The surface this binder covers on ELP2, a secreted LysM effector from Colletotrichum higginsianum, is made mostly of loops. At its center runs a short hydrophobic stretch of valine, isoleucine, phenylalanine and another valine, bordered by polar and charged side chains. All structures and outcomes described here come from computation, and none has been measured.

The target sequence is: LPVCDATTTATTTSAAANPSPTTSGAANPSPTCGKLGDFHKTTVKAGQTLTTIAERFHSGICDIAWQNKLENPNVIFVGQVLLVPVNVCNPDNTSCLVPVGEATCVTGGPATYTIKSGDTFFAVAQSLGITTDSLTGANPGVVPENLQIDQVINVPVC

The starting design, a helical minibinder of 93 residues, is: SDEEFIEEAEEYNEEEFLPKANEGQEFFWENPPRTPALKEIRDLFEIAEHYSTMTFTNIDEGRFSKARGAFRKTKYYFRRYKRAKDRWLRENQ

Co-folded model of the target and the binder:
């Protein structure tokens, strides 16, 4: 049969349809993956990202972004309701993350930047002409939400 | 009080911020920010999102002075976003 979830497993069978499963077997069941119409609504809580949401629901970052028309998958809001495709057979975690037309490193510039009043990680990346992802990747362990004035961050240089 | 602040921030988020933020995501889906004017609107939108996240993260961690500061910046940058988007729509629609 052509796809992993296209077979109707409906048949029957009693096992799948019964409300009283009693067996605790040691054998793992074969994995199943959803394809069409298999979604879960979730409300974004503080601290969640599409990465954490995709991992929780066995989904893809970009599958979620396309489903919800998110042009920038890094921008989601506390309280936002997302429709999450679940148990995705071939999760896409990359196609939506490559910024078009922006550099990933700064040529010829200083390798550090000192945070000023009003700066955000996003605004600094924009002022440097690079993607926010590349600035984030140069600063592992820095929490963009807690930037302090005079904090020194790394600039990706090429 | 801090309890009154939390209620104010949650009410603003639900009643004013999220509906317009959802419209903003649809706007950028339909108008990817390839021009300087659209990039400016996107920057304001994403700065407002950043401070909205800081508001609720600091509330969850009990840092209410920082949360109040972030909330004021959320409202400031979101108003600027809305004005810039409205101007762009008048000029391009």
């Amino acid at each position: 049969l052509p796809v992993c979830d296209a077979t109707t497993t409906a048949t029957t069978t009693s096992a799948a349809a019964n409300p009283s499963p009693t067996t605790s077997g040691a054998a793992n069941p074969s994995p199943t993956c959803g394809k069409l119409g298999d979604f879960h609504k979730t409300t974004v809580k503080a601290g969640q990202t599409l990465t954490t949401i995709a991992e929780r629901f066995h989904s893809g970052i970009c599958d979620i972004a396309w489903q919800n028309k998110l042009e920038n998958p890094n921008v989601i809001f506390v309280g936002q309701v997302l429709l999450v495709p679940v148990n995705v057979c071939n999760p896409d975690n990359t196609s939506c993350l490559v910024p078009v037309g922006e550099a990933t490193c700064v040529t010829g510039g200083p390798a550090t930047y000192t945070i000023k009043s009003g700066d955000t990680f996003f605004a600094v990346a924009q002022s440097l002409g690079i993607t926010t992802d590349s600035l984030t990747g140069a600063n592992p362990g820095v929490v963009p939400e807690n930037l302090q004035i005079d904090q020194v961050i790394n600039v990706p240089v090429c | 009080s801090d309890e009154e602040f939390i209620e104010e921030a949650e009410e603003y988020n639900e009643e004013e911020f999220l509906p317009k933020a959802n419209e903003g995501q649809e706007f950028f889906w339909e108008n990817p920010p390839r021009t300087p004017a659209l990039k400016e609107i996107r920057d304001l939108f994403e700065i407002a999102e950043h401070y909205s996240t800081m508001t609720f993260t600091n509330i969850d961690e009990g840092r209410f002075s920082k949360a109040r500061g972030a909330f004021r910046k959320t409202k400031y940058y979101f108003r600027r976003y809305k004005r810039a988007k409205d101007r762009w729509l008048r000029e391009n629609q």

Two binder helices share that stretch, target residues Val75 to Val78. From helix 1, Phe17, Leu18, Ala21 and Gln25 gather around target Phe77, while Asn13 and Gln25 hydrogen bond to the nearby target backbone. From helix 2, Phe45 and Glu49 also meet target Phe77, and Phe56 rests on target Val78. Each trial mutates the parent, meaning the best design so far. Residues belong to the binder unless marked as the target's.

Trial 1, F28L/M54R/F78L, scores far below the parent. Met54, in helix 2, has no lasting partner, and its replacement arginine forms a salt bridge with target Glu145. Position 28 in helix 1 only grazes target Glu71 either way, and position 78 in helix 3 stays off the interface. Phe45 and Glu49 both lose target Phe77, which may outweigh the new charge pair, but no single mutation can be blamed.

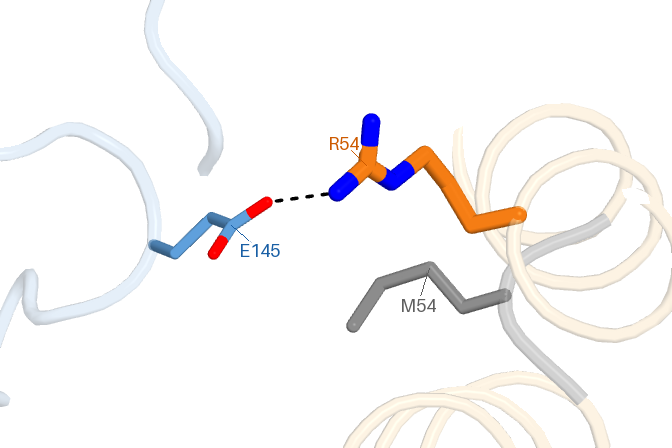
M54R beside target Glu145, with the old side chain in gray, the new one in orange and the target in blue. The close-ups each come from a single predicted structure, whose polar contacts are dashed; some don't hold up in repeat predictions, and the text doesn't count them.

In trial 2, M54Y is predicted to be very harmful. The tyrosine only brushes target Glu145, and the binder shifts. Asn13 loses its hydrogen bond to the backbone of target Val78, Gln25 loses its bond to target Gln80, and Leu18 leaves target Phe77. A new salt bridge from Glu26 to target Lys69 seems poor compensation.

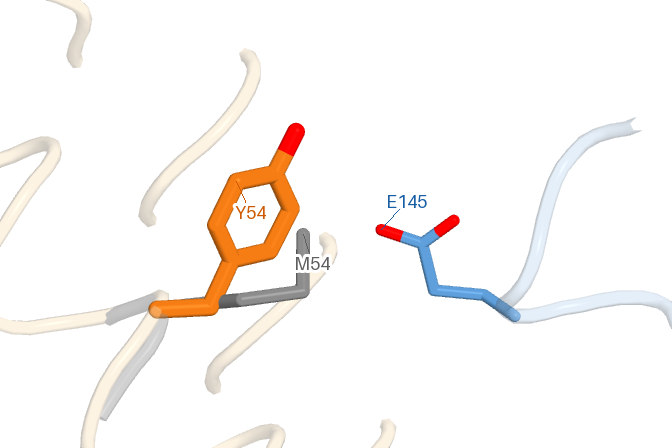
M54Y and target Glu145, with the old binder overlaid on the new pose.

Trial 3 makes Q25H/F28H/W29M, a far poorer predicted binder. In the parent, Gln25 hydrogen bonds to target Gln80 and the backbone of target Val75, while Trp29 spreads across target Trp66, Lys69, Leu70 and Glu71. The variant cannot be placed reliably on the target. Losing both the amide and the broad ring from helix 1 is a plausible cause, though the three changes are not separated.

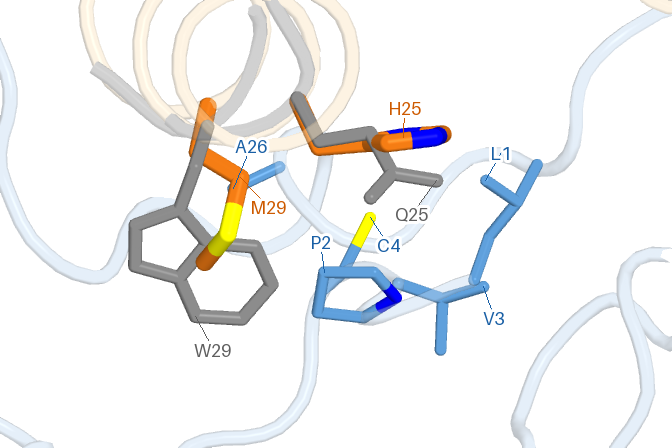
Q25H and W29M, shown with target Leu1, Pro2, Val3, Cys4 and Ala26.

Trial 4 tests M54R alone, and it is probably a poorer predicted binder. This time the arginine merely skims target Val143. The binder moves, Arg42 pairs with target Asp133, and Leu18 comes off target Phe77. As with tyrosine, changing this peripheral position appears to disturb the central packing.

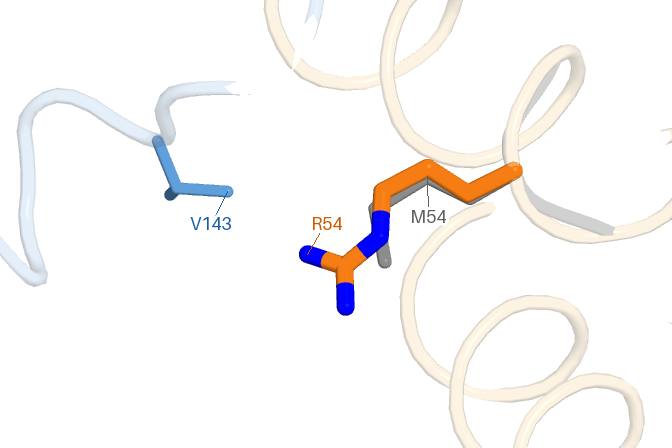
M54R near target Val143.

With L18V/F28L, trial 5 scores far below the parent. The shorter Val18 keeps leucine's contacts with target Phe77 and Gly79, and Leu28 grazes target Glu71 as the phenylalanine does. Phe45 loses target Phe77, while Glu26 gains a salt bridge to target Lys69. These modest changes do not explain so large a drop.

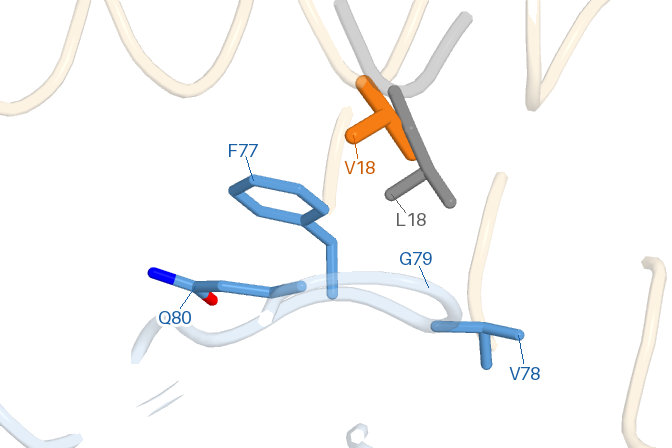
L18V with target Phe77, Val78, Gly79 and Gln80.

A21W, in trial 6, is predicted to be strongly harmful. Ala21 sets its small methyl group against target Phe77, and with tryptophan there, no dependable binding arrangement emerges. Most likely the large indole cannot fit between helix 1 and the target's ring.

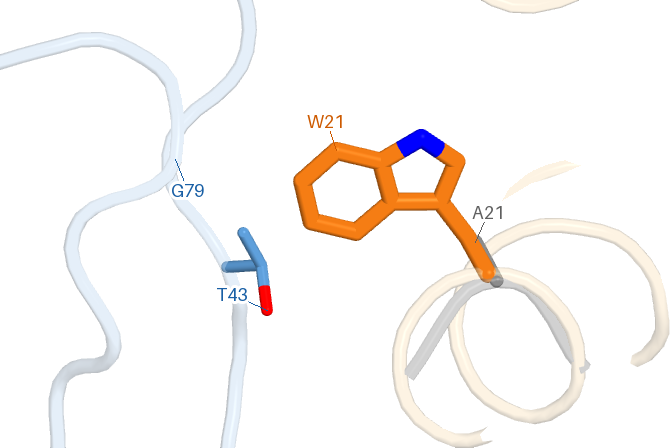
A21W, shown with target Thr43 and Gly79.

Trial 7, L18V/F28L/E49V, scores above the parent, and all three mutations carry forward. Glu49 lies against target Val75, Ile76 and Phe77, and Val49 keeps the first and last of these as the binder resettles. Val18 retains its partners, Leu28 has no regular contact, and Phe45 again loses target Phe77.

Only E49V separates this design from trial 5, so it earns the credit in this background. The likely reason is that a carboxylate must give up favorable contacts with water to sit on a hydrophobic patch, whereas valine covers the patch without that cost.

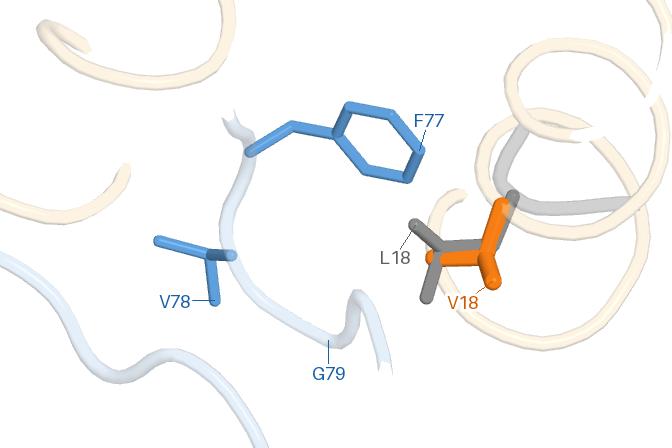
L18V beside target Phe77, Val78 and Gly79.

In trial 8, Q25K/E46V gives a poorer predicted binder than the new parent. Lys25 trades glutamine's contacts with target Val75, Phe77 and Gln80 for a hydrogen bond to the backbone of target Asn68 and contact with target Leu70. In helix 2, Val46 still touches target Val75 and adds target Cys105, but cannot make glutamate's hydrogen bond to target Asn72. The lost polar contacts at either position could be responsible.

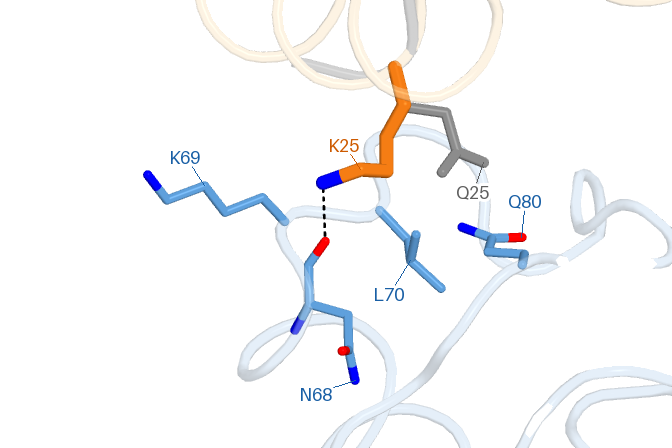
Q25K among target Asn68, Lys69, Leu70 and Gln80.

Trial 9, Q25Y/D43L, is predicted to be very harmful, and the binder's placement becomes uncertain. Asp43, in helix 2, has no stable target contact in this parent. Suspicion therefore leans toward Tyr25, whose bulky ring is unlikely to reproduce glutamine's hydrogen bonds, although neither change is tested alone.

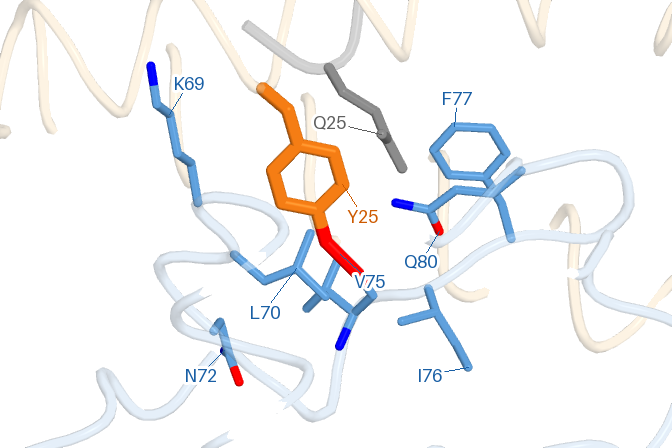
Q25Y with target residues including Leu70, Val75, Phe77 and Gln80.

The W29Y/E46V pair in trial 10 scores about level with the parent and is not kept. Tyr29 holds on to target Lys69 and Glu71, gives up target Trp66 and Leu70, and reaches target Asp5. In the shifted complex, Val46 leaves target Asn72 and Val75 for target Gln126, and Ile47 joins it there. The new packing may offset what is lost.

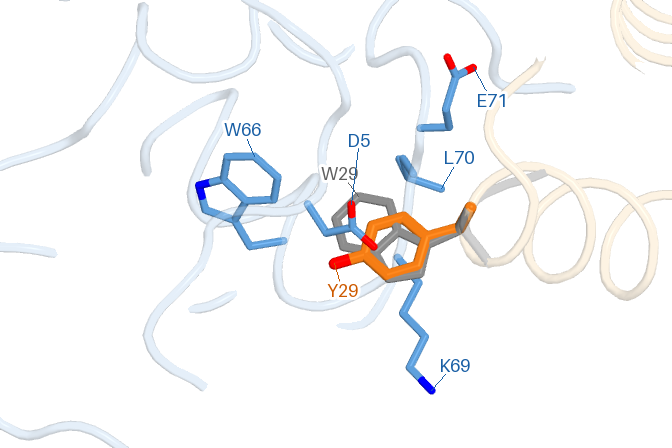
W29Y with target Asp5, Trp66, Lys69, Leu70 and Glu71.

Trial 11's E26L is predicted to be harmless but brings no gain, so the parent stays. Glu26, in helix 1, has no consistent partner, and leucine only just reaches target Lys69. The binder shifts and Lys39 forms a salt bridge with target Asp5, but the leucine itself probably buries too little surface to matter.

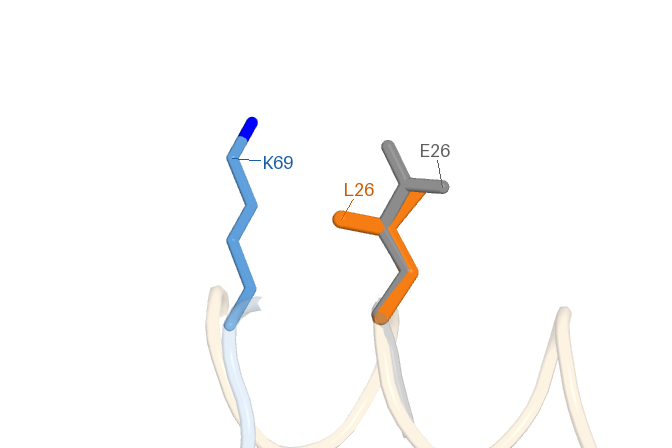
E26L near target Lys69.

In trial 12, G24A/Q25N/T53N scores much like the parent and is set aside. Position 24 stays clear of the target. The shorter Asn25 loses glutamine's hydrogen bonds and leans on target Leu70 as the binder moves. In helix 2, Thr53 scarcely meets target Ile76, whereas Asn53 hydrogen bonds to the backbone of target Ile76 and Val78. One grip on this loop's backbone may be standing in for another.

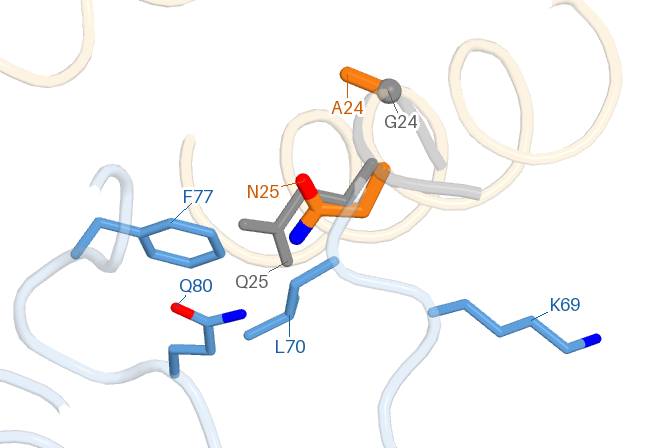
Q25N and G24A with target Lys69, Leu70, Phe77 and Gln80.

V18I, in trial 13, is predicted to be harmless, with no advantage to carry forward. Isoleucine touches target Phe77 and Gly79 just as valine does, although Gln25 slips off that ring. The site seems to accept either branched side chain without rewarding the extra carbon.

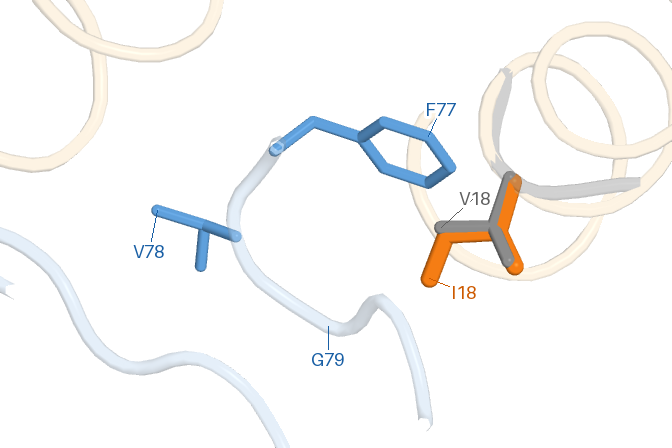
V18I beside target Phe77, Val78 and Gly79.

Trial 14 combines F17L/Q25Y/F56L and yields a far poorer predicted binder, with no trustworthy model of the complex. The mutations remove the rings that lie on target Phe77 and Val78, along with the Gln25 amide. Tyr25 is shared with trial 9, but the reduced aromatic packing could also contribute.

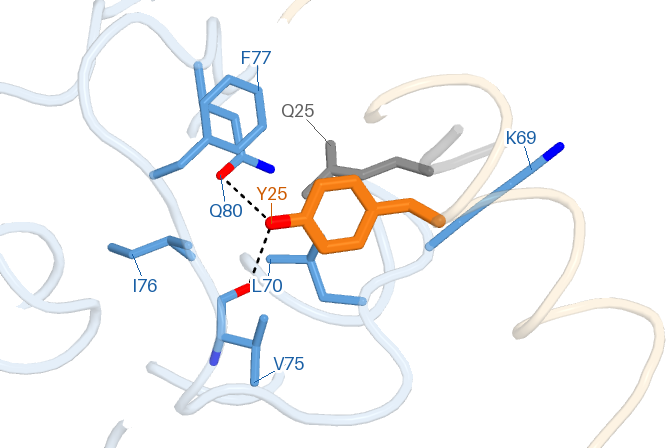
Q25Y with target Lys69, Leu70, Val75, Ile76, Phe77 and Gln80.

In trial 15, N22F/Q25M/F45I scores far below the parent. Before the change, Asn22 in helix 1 lightly touches target Phe77 and Gln80, and Phe45 rests on target Val75. The variant's position is too uncertain to assign new contacts. Methionine lacks glutamine's amide, and a ring at 22 might crowd the loop, but the cause remains open.

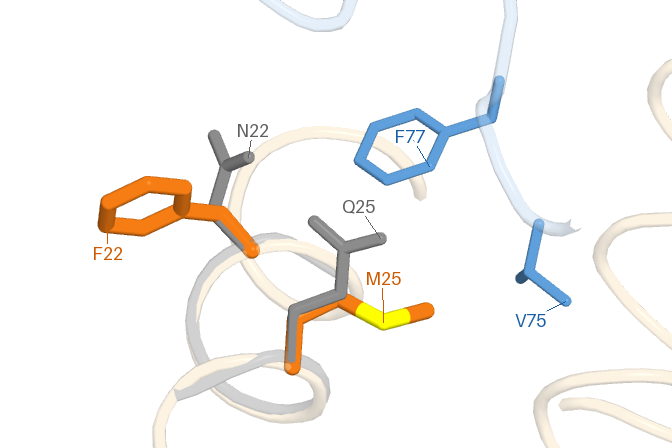
Q25M and N22F with target Val75 and Phe77.

Trial 16, A21G/F78L, is predicted to be slightly helpful and becomes the parent. Without alanine's methyl group, Gly21 makes only faint contact with target Phe77, while position 78 remains away from the interface. The binder shifts, and Gln25 loses its contacts with target Phe77 and Gln80. Extra room for the target's ring would fit the A21W result, but the contacts do not explain the gain, and either mutation could supply it.

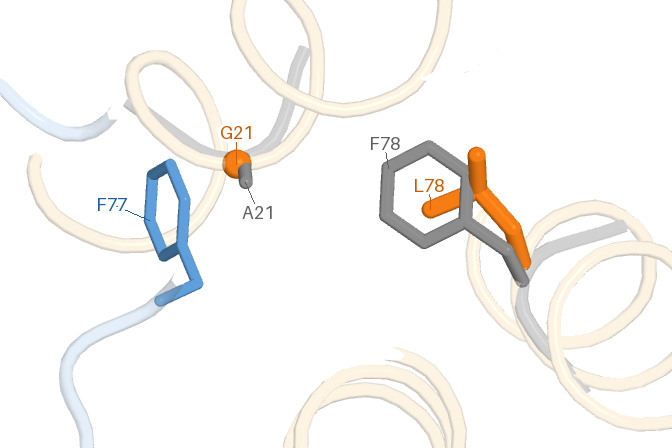
A21G and F78L, shown with target Phe77.

With A70D, trial 17 scores about the same as the parent, which stays in place. Neither alanine nor aspartate engages the target from this helix 3 position. The binder adjusts, returning Gln25 to target Phe77 and pairing Lys39 with target Asp133, to no clear net effect.

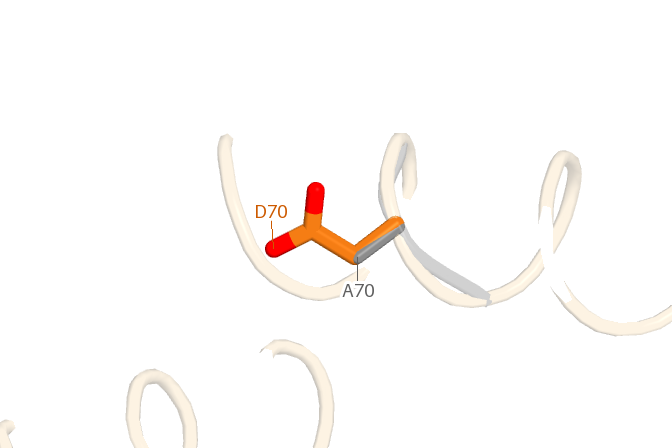
A70D, with no target residue close enough to draw.

Trial 18, E46H, gives a slightly better predicted binder and is kept. Glu46 hydrogen bonds to target Asn72 and touches target Val75. His46 lies against both and hydrogen bonds to target Glu71 and Thr104. As the binder shifts, Gln25 leaves target Leu70 and regains its bond to target Gln80, and Leu28 settles against target Glu71. Histidine plausibly suits this spot because it can donate a hydrogen bond to an acidic neighbor that glutamate would repel.

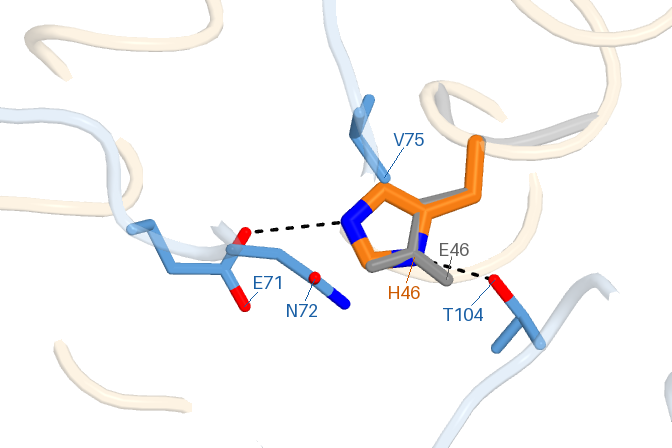
E46H among target Glu71, Asn72, Val75 and Thr104.

The best design overall carries L18V/A21G/F28L/E46H/E49V/F78L. It is a far better predicted binder than the start, and its interface is modelled with confidence.

Its sequence is: SDEEFIEEAEEYNEEEFVPKGNEGQEFLWENPPRTPALKEIRDLFHIAVHYSTMTFTNIDEGRFSKARGAFRKTKYYLRRYKRAKDRWLRENQ

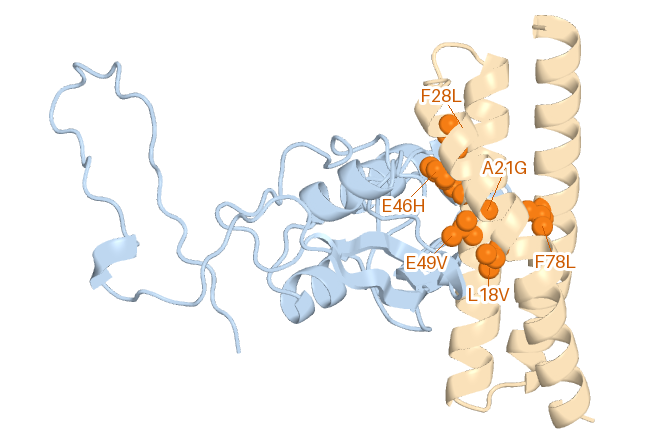
The whole final complex, with the target in pale blue, the binder in pale orange and side chains that differ from the start as orange spheres.

The predictions favor a binder that covers the target's Val75 to Val78 loop with hydrophobic side chains: Phe17 and a branched residue at 18 against target Phe77, Phe56 on target Val78, and valine in place of glutamate at 49. Position 21 does best when small, as glycine or alanine. Beside this core, an aromatic residue at 29 covers the surface around target Lys69, and histidine at 46 offers a slight advantage near target Glu71.

They also favor amides that hydrogen bond to the loop's backbone, namely Asn13 and Gln25. Every variant that replaces Gln25 has other mutations too, but all score lower except the one in which Asn53 supplies new backbone bonds. The things to avoid are bulk at 21, an acid on the hydrophobic patch, tyrosine or probably arginine at 54, and trading contacts on the central loop for salt bridges at the rim.